# Side-chain preferences of a minibinder against a MazF family protein

The starting design is a helical minibinder of 73 residues that lies mainly along its third helix against strands and loops of a bacterial MazF family transcriptional regulator.

Target sequence: MINFYKYDVVVVKFPFASSIKYKARPAVIISSNIYNDNKRETLLILAISSAIDSKLDFEVELQDWGKAGLLKKSVFKSSIATIEKEFVITKLGTLSNTDINILNKLIETIC

Starting design: HKSEDEIVQEAIPEISAKVAEEVKAYGEKGTPLWEEKVLEKAIKYSAEKVDEYNIKEDNGYYLQTEVIEKVFN

The two are predicted to dock like this:
Amino acid sequence: MINFYKYDVVVVKFPFASSIKYKARPAVIISSNIYNDNKRETLLILAISSAIDSKLDFEVELQDWGKAGLLKKSVFKSSIATIEKEFVITKLGTLSNTDINILNKLIETIC
Amino acid sequence: HKSEDEIVQEAIPEISAKVAEEVKAYGEKGTPLWEEKVLEKAIKYSAEKVDEYNIKEDNGYYLQTEVIEKVFN
Repeated sequence: MINFYKYDVVVVKFPFASSIKYKARPAVIISSNIYNDNKRETLLILAISSAIDSKLDFEVELQDWGKAGLLKKSVFKSSIATIEKEFVITKLGTLSNTDINILNKLIETIC
Repeated sequence: HKSEDEIVQEAIPEISAKVAEEVKAYGEKGTPLWEEKVLEKAIKYSAEKVDEYNIKEDNGYYLQTEVIEKVFN
């Protein structure tokens, strides 16, 4: 059984899959440990993307993306979603303190 | 010649076998250190494959997660 904590970096399965293969995207858990730890089957996540060259407003770059388990330089996106825990495929790592501060500033800006 | 999907499908067993062999040095399957090294190596080798073939983000994370799950199971 995988336990999910705030600031965990995870890979999630997108529900729209027309074939045998699923689409996998990185995200960070932004829901509190209290939210994650009760008997709810959902998490709140914020999307992560490697589309740095097309970075939009309200997208900020992670500094320690490699230590978090990401494959490339990446940005936090403004896309926030509720997902069921069963759509989390794997846990890659956890944000550094530097990237936690970056994320929290972004959330304060868009919320 | 090979499609990106074919590259990924061939890479999954290749990288999984390499990771599984290398992590034997870090203890028994399922221990915290062993799991940490599986993640570290799966991330490393998947990232190298992604860079080598310019694999798209979706397929890169698919490759990575399939490797991790295959080694853990």

In helix 3, binder Tyr61 rests among target Val11, Ala24, Pro26, Leu70 and Leu71, with binder Thr65 one turn away. Around them, binder Glu57, Asn59 and Glu66 hydrogen-bond to target Ser50, Lys21 and Tyr22, respectively. Helices 1 and 2 reach the target through Asp5 and Ile43.

All structures are modelled, and every effect on binding comes from a computed interface score rather than a measurement. Each step mutates the best design so far.

## 1. S46V and I68F

Binder Ser46 in helix 2 grazes target Leu71, and Ile68 in helix 3 grazes target Thr90 and Leu92. Mutating both leaves computed binding essentially unchanged, so the starting design stays. Val46 packs against Leu71, but Phe68 only brushes Thr90, and binder Gln64 and Thr65 lose contacts. The gains and losses may cancel.

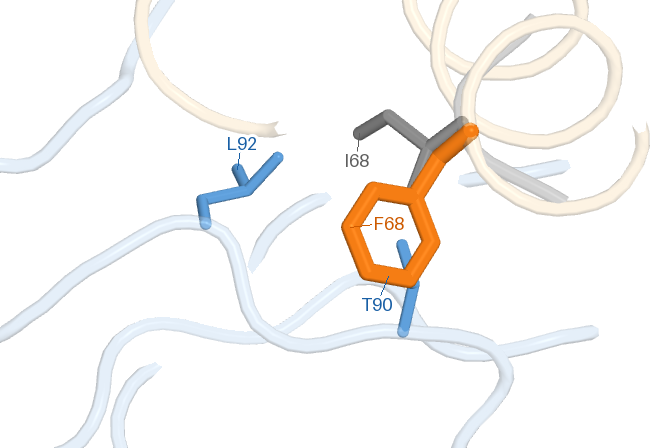
I68F beside target Thr90 and Leu92, with the old side chain gray, the new one orange and target residues blue. Dashes in these pictures mark polar contacts in a single prediction; the text counts only contacts that most of the models share.

## 2. Y61W

Binder Tyr61, here replaced by tryptophan, packs into the nonpolar patch around target Val11 and Leu70 and hydrogen-bonds to the backbone of target Leu71. Computed binding drops sharply, and tyrosine is retained. The variant cannot be placed reliably on the target. The indole is probably too bulky, and it lacks the tyrosine hydroxyl.

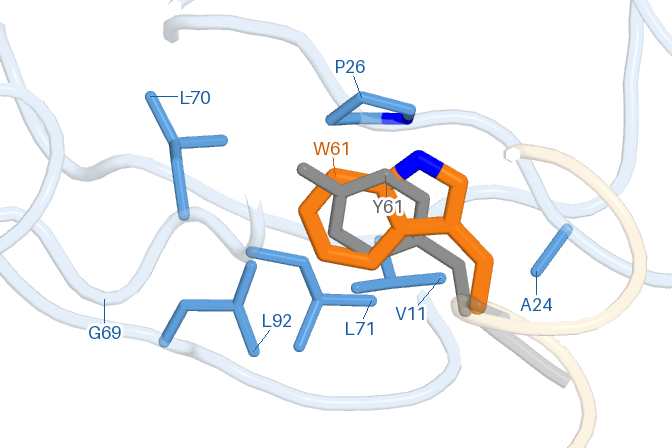
Y61W among target Val11, Ala24, Pro26, Leu70 and Leu71.

## 3. I68L

Binder Ile68, in light contact with target Thr90 and Leu92, becomes leucine. The score hardly distinguishes this variant from the start, and it is not kept. Leu68 packs on Thr90, while binder Gln64 and Thr65 lose hydrogen bonds, which may offset the closer fit.

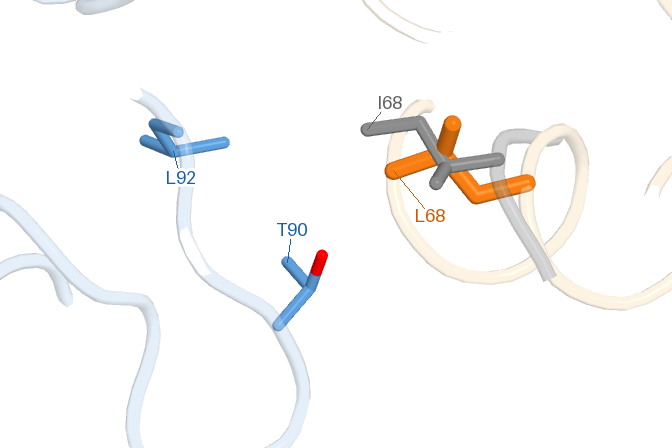
I68L next to target Thr90 and Leu92.

## 4. T65A

Binder Thr65 packs against target Val11, Ile89 and Thr90 and hydrogen-bonds to target Tyr22. With alanine in its place, computed binding goes up greatly, giving a new best design so far.

Ala65 keeps only the Val11 contact, and binder Asp58 loses its salt bridge to target Arg25. However, binder Ile68 and Glu69 now pack on target Thr90, and Glu69 hydrogen-bonds to it. A small, helix-favoring residue probably lets this end of the helix settle against the target strand, outweighing threonine's own contacts.

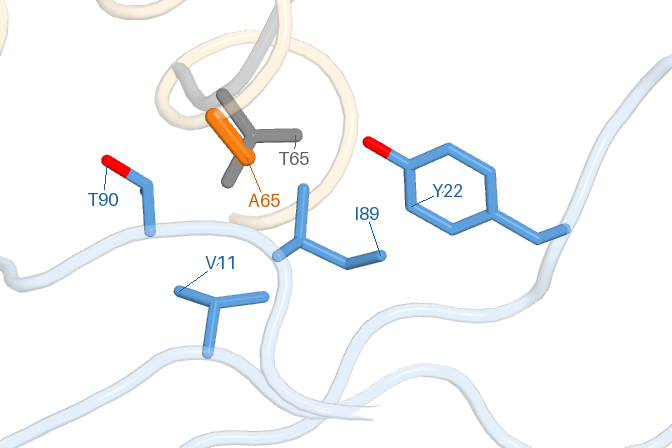
T65A facing target Val11, Tyr22, Ile89 and Thr90.

## 5. D58S and Q64R

Binder Asp58 now only skims target Lys23 and Ala24, whereas Gln64 hydrogen-bonds to the backbone of target Gly69 and packs on target Leu71 and Leu92. The double mutant is expected to be a far weaker binder and is discarded. No dependable model of the complex emerges. Arginine may fit poorly against the leucines, although this step does not separate the mutations.

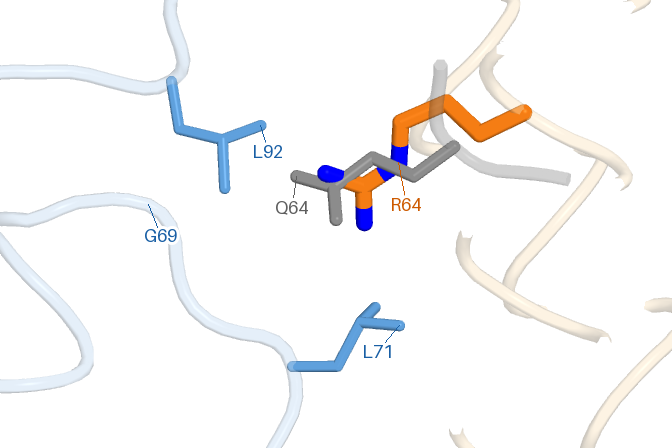
Q64R near target Gly69, Leu71 and Leu92.

## 6. Y61S and E66R

Binder Tyr61 fills the nonpolar patch, now including target Leu92, and Glu66 packs on and hydrogen-bonds to target Tyr22. Replacing both gives a design far inferior by the score, which is set aside. Its binding geometry is uncertain. Loss of the aromatic ring is a plausible cause, but the charge reversal could also contribute.

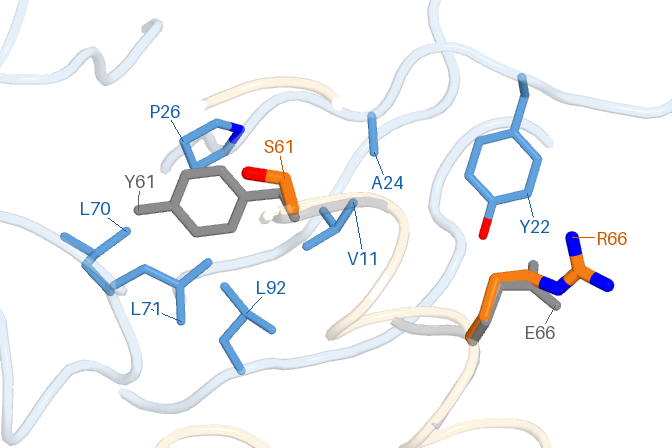
Y61S and E66R laid onto the earlier design's pose, with target Val11, Tyr22, Leu70 and Leu71.

## 7. A47P and V50K

Binder Ala47 and Val50, both in helix 2, lightly touch target Leu71. Computed binding falls steeply, and neither mutation is kept. Pro47 packs on Leu71 and Lys50 remains marginal, while binder Glu69 loses target Thr90 and binder Glu57 loses its bond to the target Ser50 backbone. Proline may distort the helix, and lysine may bring charge too near a nonpolar surface.

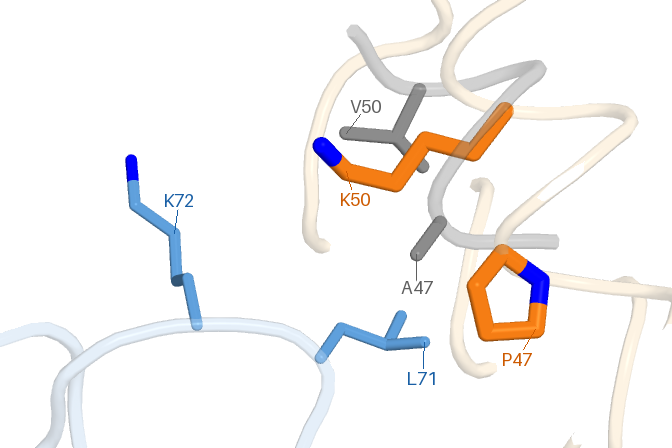
A47P and V50K opposite target Leu71 and Lys72.

## 8. E57N and Y61I

Binder Glu57 hydrogen-bonds to both the side chain and backbone of target Ser50, while Tyr61 occupies the nonpolar patch. The variant is predicted to bind much more weakly and is dropped. Asn57 makes only glancing contacts, and Ile61 packs on target Val11 and Leu71 without the backbone bond. Binder Asn59 and Tyr62 also lose their contacts with the target's Lys21–Tyr22 loop. Both replacements seem too short for the original interactions.

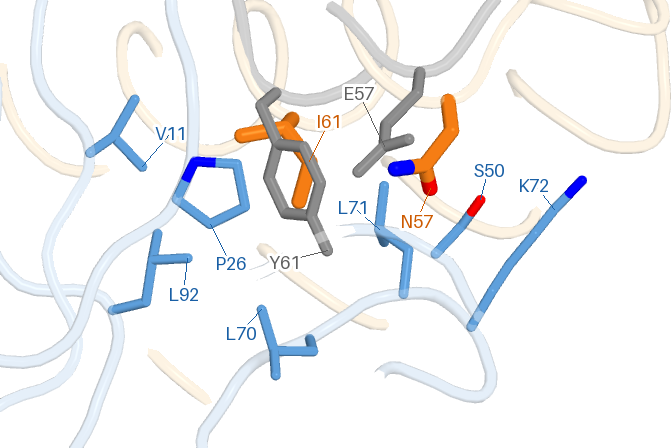
Y61I and E57N with target Val11, Ser50, Leu71 and Lys72.

## 9. D5Q and A47L

Binder Asp5 forms a salt bridge with target Lys21, and Ala47 lies at the edge of target Leu71. Computed binding goes down, so the design from step 4 stands. Leu47 packs on Leu71, but Gln5 scarcely reaches Lys21, which also loses binder Asn59 and Tyr62. Despite gains elsewhere, removing the charge may loosen this polar cluster; the larger residue at 47 could equally be responsible.

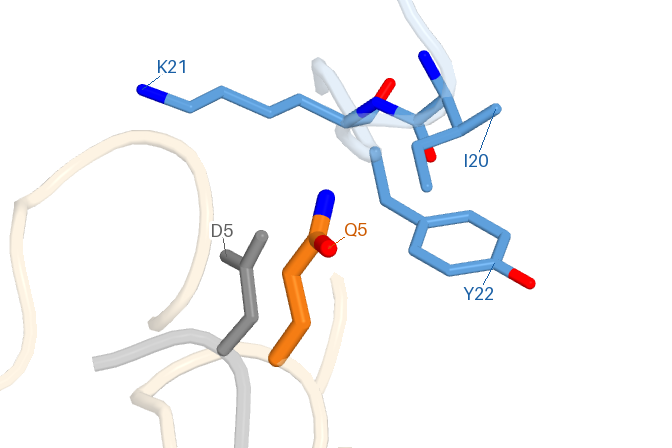
D5Q beside target Ile20, Lys21 and Tyr22.

## 10. L39Y and A65F

Binder Leu39 in helix 2 brushes target Lys91 and Leu92, and Ala65 sits against target Val11. By the score, the variant is greatly inferior, and it goes no further. No trustworthy pose is obtained. Given the benefit of shrinking residue 65, crowding by phenylalanine is the likelier explanation, though Tyr39 is not tested alone.

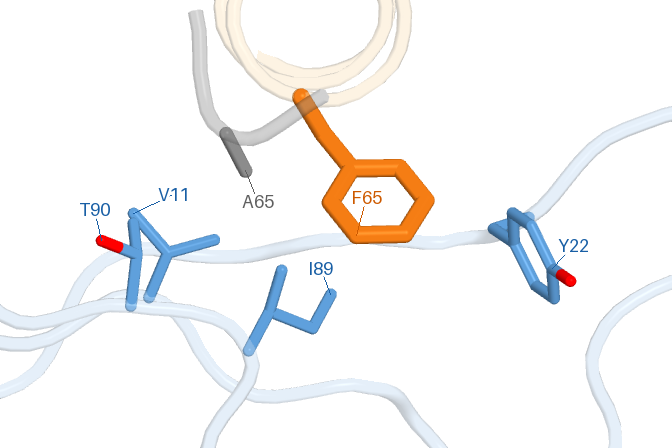
A65F facing target Val11, Tyr22, Ile89 and Thr90.

## 11. E69D

Binder Glu69 packs on target Ile89 and Thr90 and hydrogen-bonds to the latter. Shortening it to aspartate is expected to give a weaker binder, so glutamate stays. Asp69 has no persistent target contact, and binder Glu66 stops packing on target Tyr22. Because the charge is preserved, reach appears to be what matters.

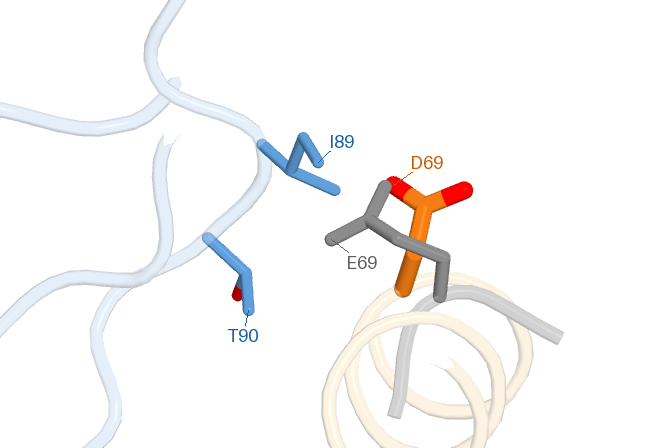
E69D near target Ile89 and Thr90.

## 12. L39W and A47I

Both binder positions are peripheral, with Leu39 grazing target Lys91 and Leu92 and Ala47 grazing target Leu71. Enlarging them sends computed binding far down, and the pair is rejected. Trp39 and Ile47 pack on those same residues with nothing lost elsewhere, so the contacts do not explain the result.

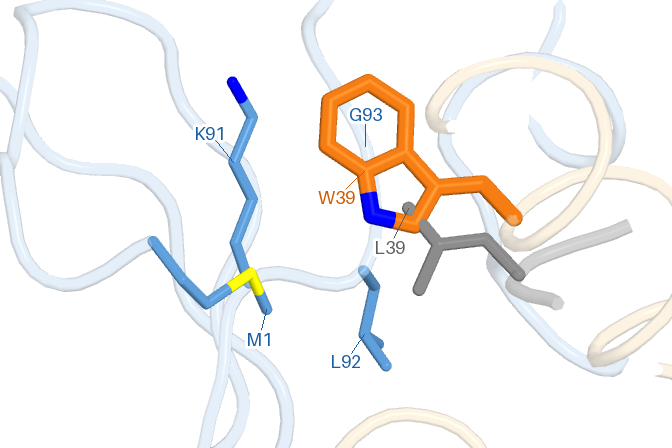
L39W beside target Lys91, Leu92 and Gly93.

## 13. D5S and A65W

Binder Asp5 pairs with target Lys21, and the methyl group of binder Ala65 meets target Val11. A much weaker binder is predicted, and both original residues remain. The model finds no convincing placement. Tryptophan probably cannot fit beneath helix 3, and serine cannot form the salt bridge, but their separate costs are unknown.

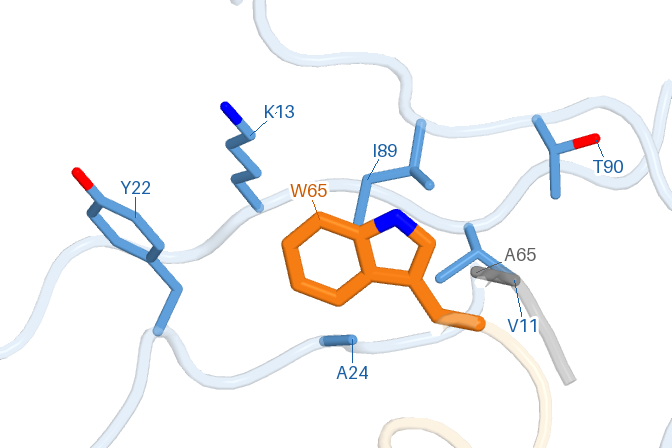
A65W among target Val11, Tyr22, Ala24, Ile89 and Thr90.

## 14. K41F and D58S

Binder Lys41 in helix 2 has no lasting target contact, and Asp58 lies loosely beside target Lys23 and Ala24. This variant is superior by the score and becomes the best design so far.

Ser58 hydrogen-bonds to the Ala24 backbone, although binder Tyr62 loses target Lys21 and binder Glu66 loses target Tyr22. A small hydroxyl may suit this backbone better than a carboxylate. Phe41 still makes no steady contact, but could act through the binder's fold, so neither mutation can take sole credit. The result does suggest that Q64R caused the loss in step 5.

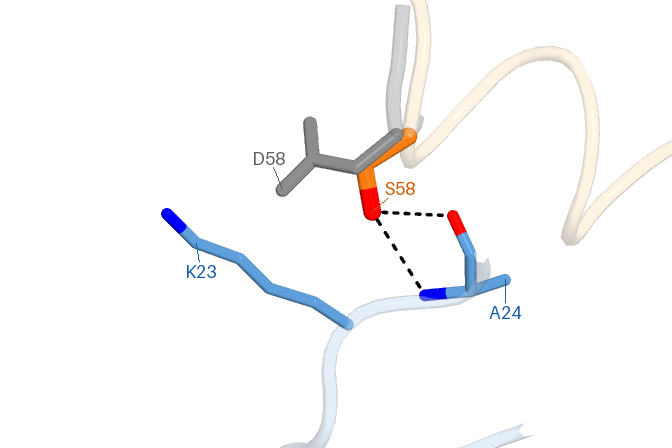
D58S next to target Lys23 and Ala24.

## 15. L39R and I43R

Binder Leu39 skims target Lys91 and Leu92, while Ile43 rests on target Gly69. With arginine at both positions, computed binding goes up, and both are carried forward.

Arg43 lies across target Gly66, Gly69 and Leu70 and hydrogen-bonds to the Leu70 backbone. Arg39 packs on Lys91 and Leu92 and bonds to the Lys91 backbone, despite the nearby positive charge. The Tyr62 and Glu66 contacts lost in step 14 return. Arginine's length and donor groups plausibly suit exposed backbone carbonyls.

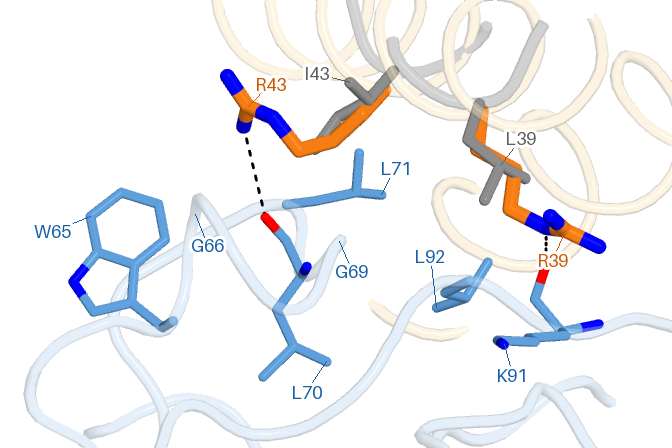
I43R and L39R with target Gly66, Gly69, Leu70, Lys91 and Leu92.

## 16. R39L

Binder Arg39, which packs on target Lys91 and Leu92 and bonds to the Lys91 backbone, reverts to leucine. Computed binding holds about level, and the design keeps Arg39. Leu39 only grazes target Lys91, Leu92 and Gly93. This points to Arg43 as the main source of the preceding gain; repulsion from Lys91 may cancel the value of Arg39's hydrogen bond.

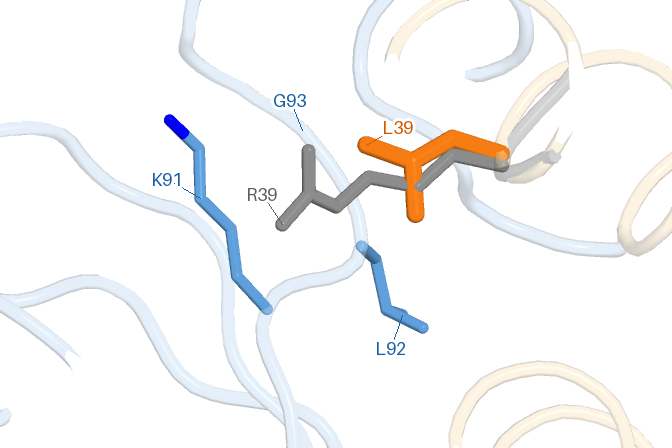
R39L beside target Lys91, Leu92 and Gly93.

## 17. I68L and E69N

Binder Ile68 and Glu69 both pack on target Thr90, and Glu69 hydrogen-bonds to it. The variant is comparable by the score and is not adopted. Leu68 makes only light contact, while Asn69 bonds to Thr90 and the backbone of target Ile89. Since asparagine is about as short as aspartate, reach alone is unlikely to explain step 11. Keeping a hydrogen bond to this strand seems more important, and an amide can donate one where a carboxylate cannot.

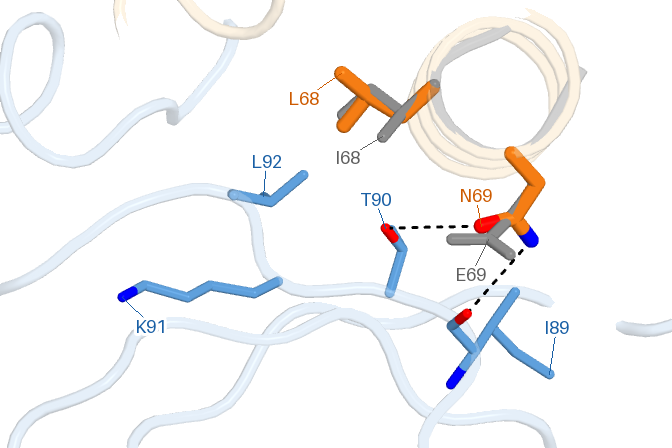
I68L and E69N along target Ile89, Thr90, Lys91 and Leu92.

## The resulting design and the target's preferences

The best design overall is that of step 15, which carries L39R, K41F, I43R, D58S and T65A. It has a confidently predicted interface and is expected to be a far stronger binder than the start.

Final design: HKSEDEIVQEAIPEISAKVAEEVKAYGEKGTPLWEEKVREFARKYSAEKVDEYNIKESNGYYLQAEVIEKVFN

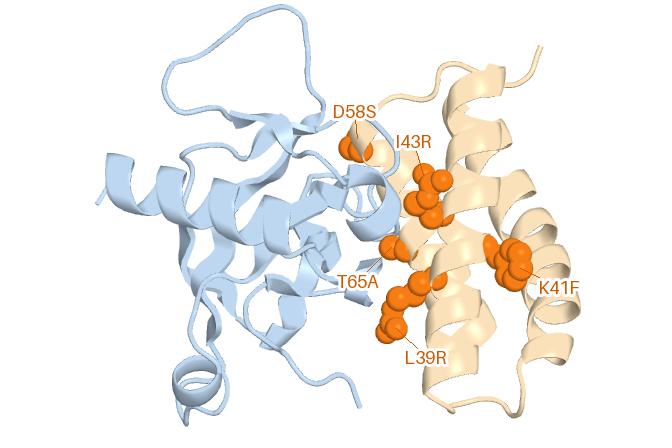
The final complex, with the target pale blue, the binder pale orange and side chains that differ from the start as orange spheres.

The predictions favor an interface carried by binder helix 3, with tyrosine at 61 to cover the nonpolar patch and bond to the target Leu71 backbone, and a residue as small as alanine at 65 against target Val11.

Around this core they favor hydrogen-bonding side chains, often directed at target backbone: binder Glu57 to Ser50, Gln64 to Gly69 and Arg43 to Leu70, with glutamate or asparagine at 69 for target Thr90. Serine at 58 is favored in combination with Phe41. Binder Asp5, Asn59, Tyr62 and Glu66 hold the target's Lys21–Tyr22 loop, while binder positions 39 and 68 tolerate some variation.

The predictions disfavor replacing Tyr61, enlarging residue 65 and placing aspartate at 69. On the weaker evidence of paired mutations, they also disfavor arginine at 64, loss of the charge at 5, and proline or bulky residues at 47, even where these add packing.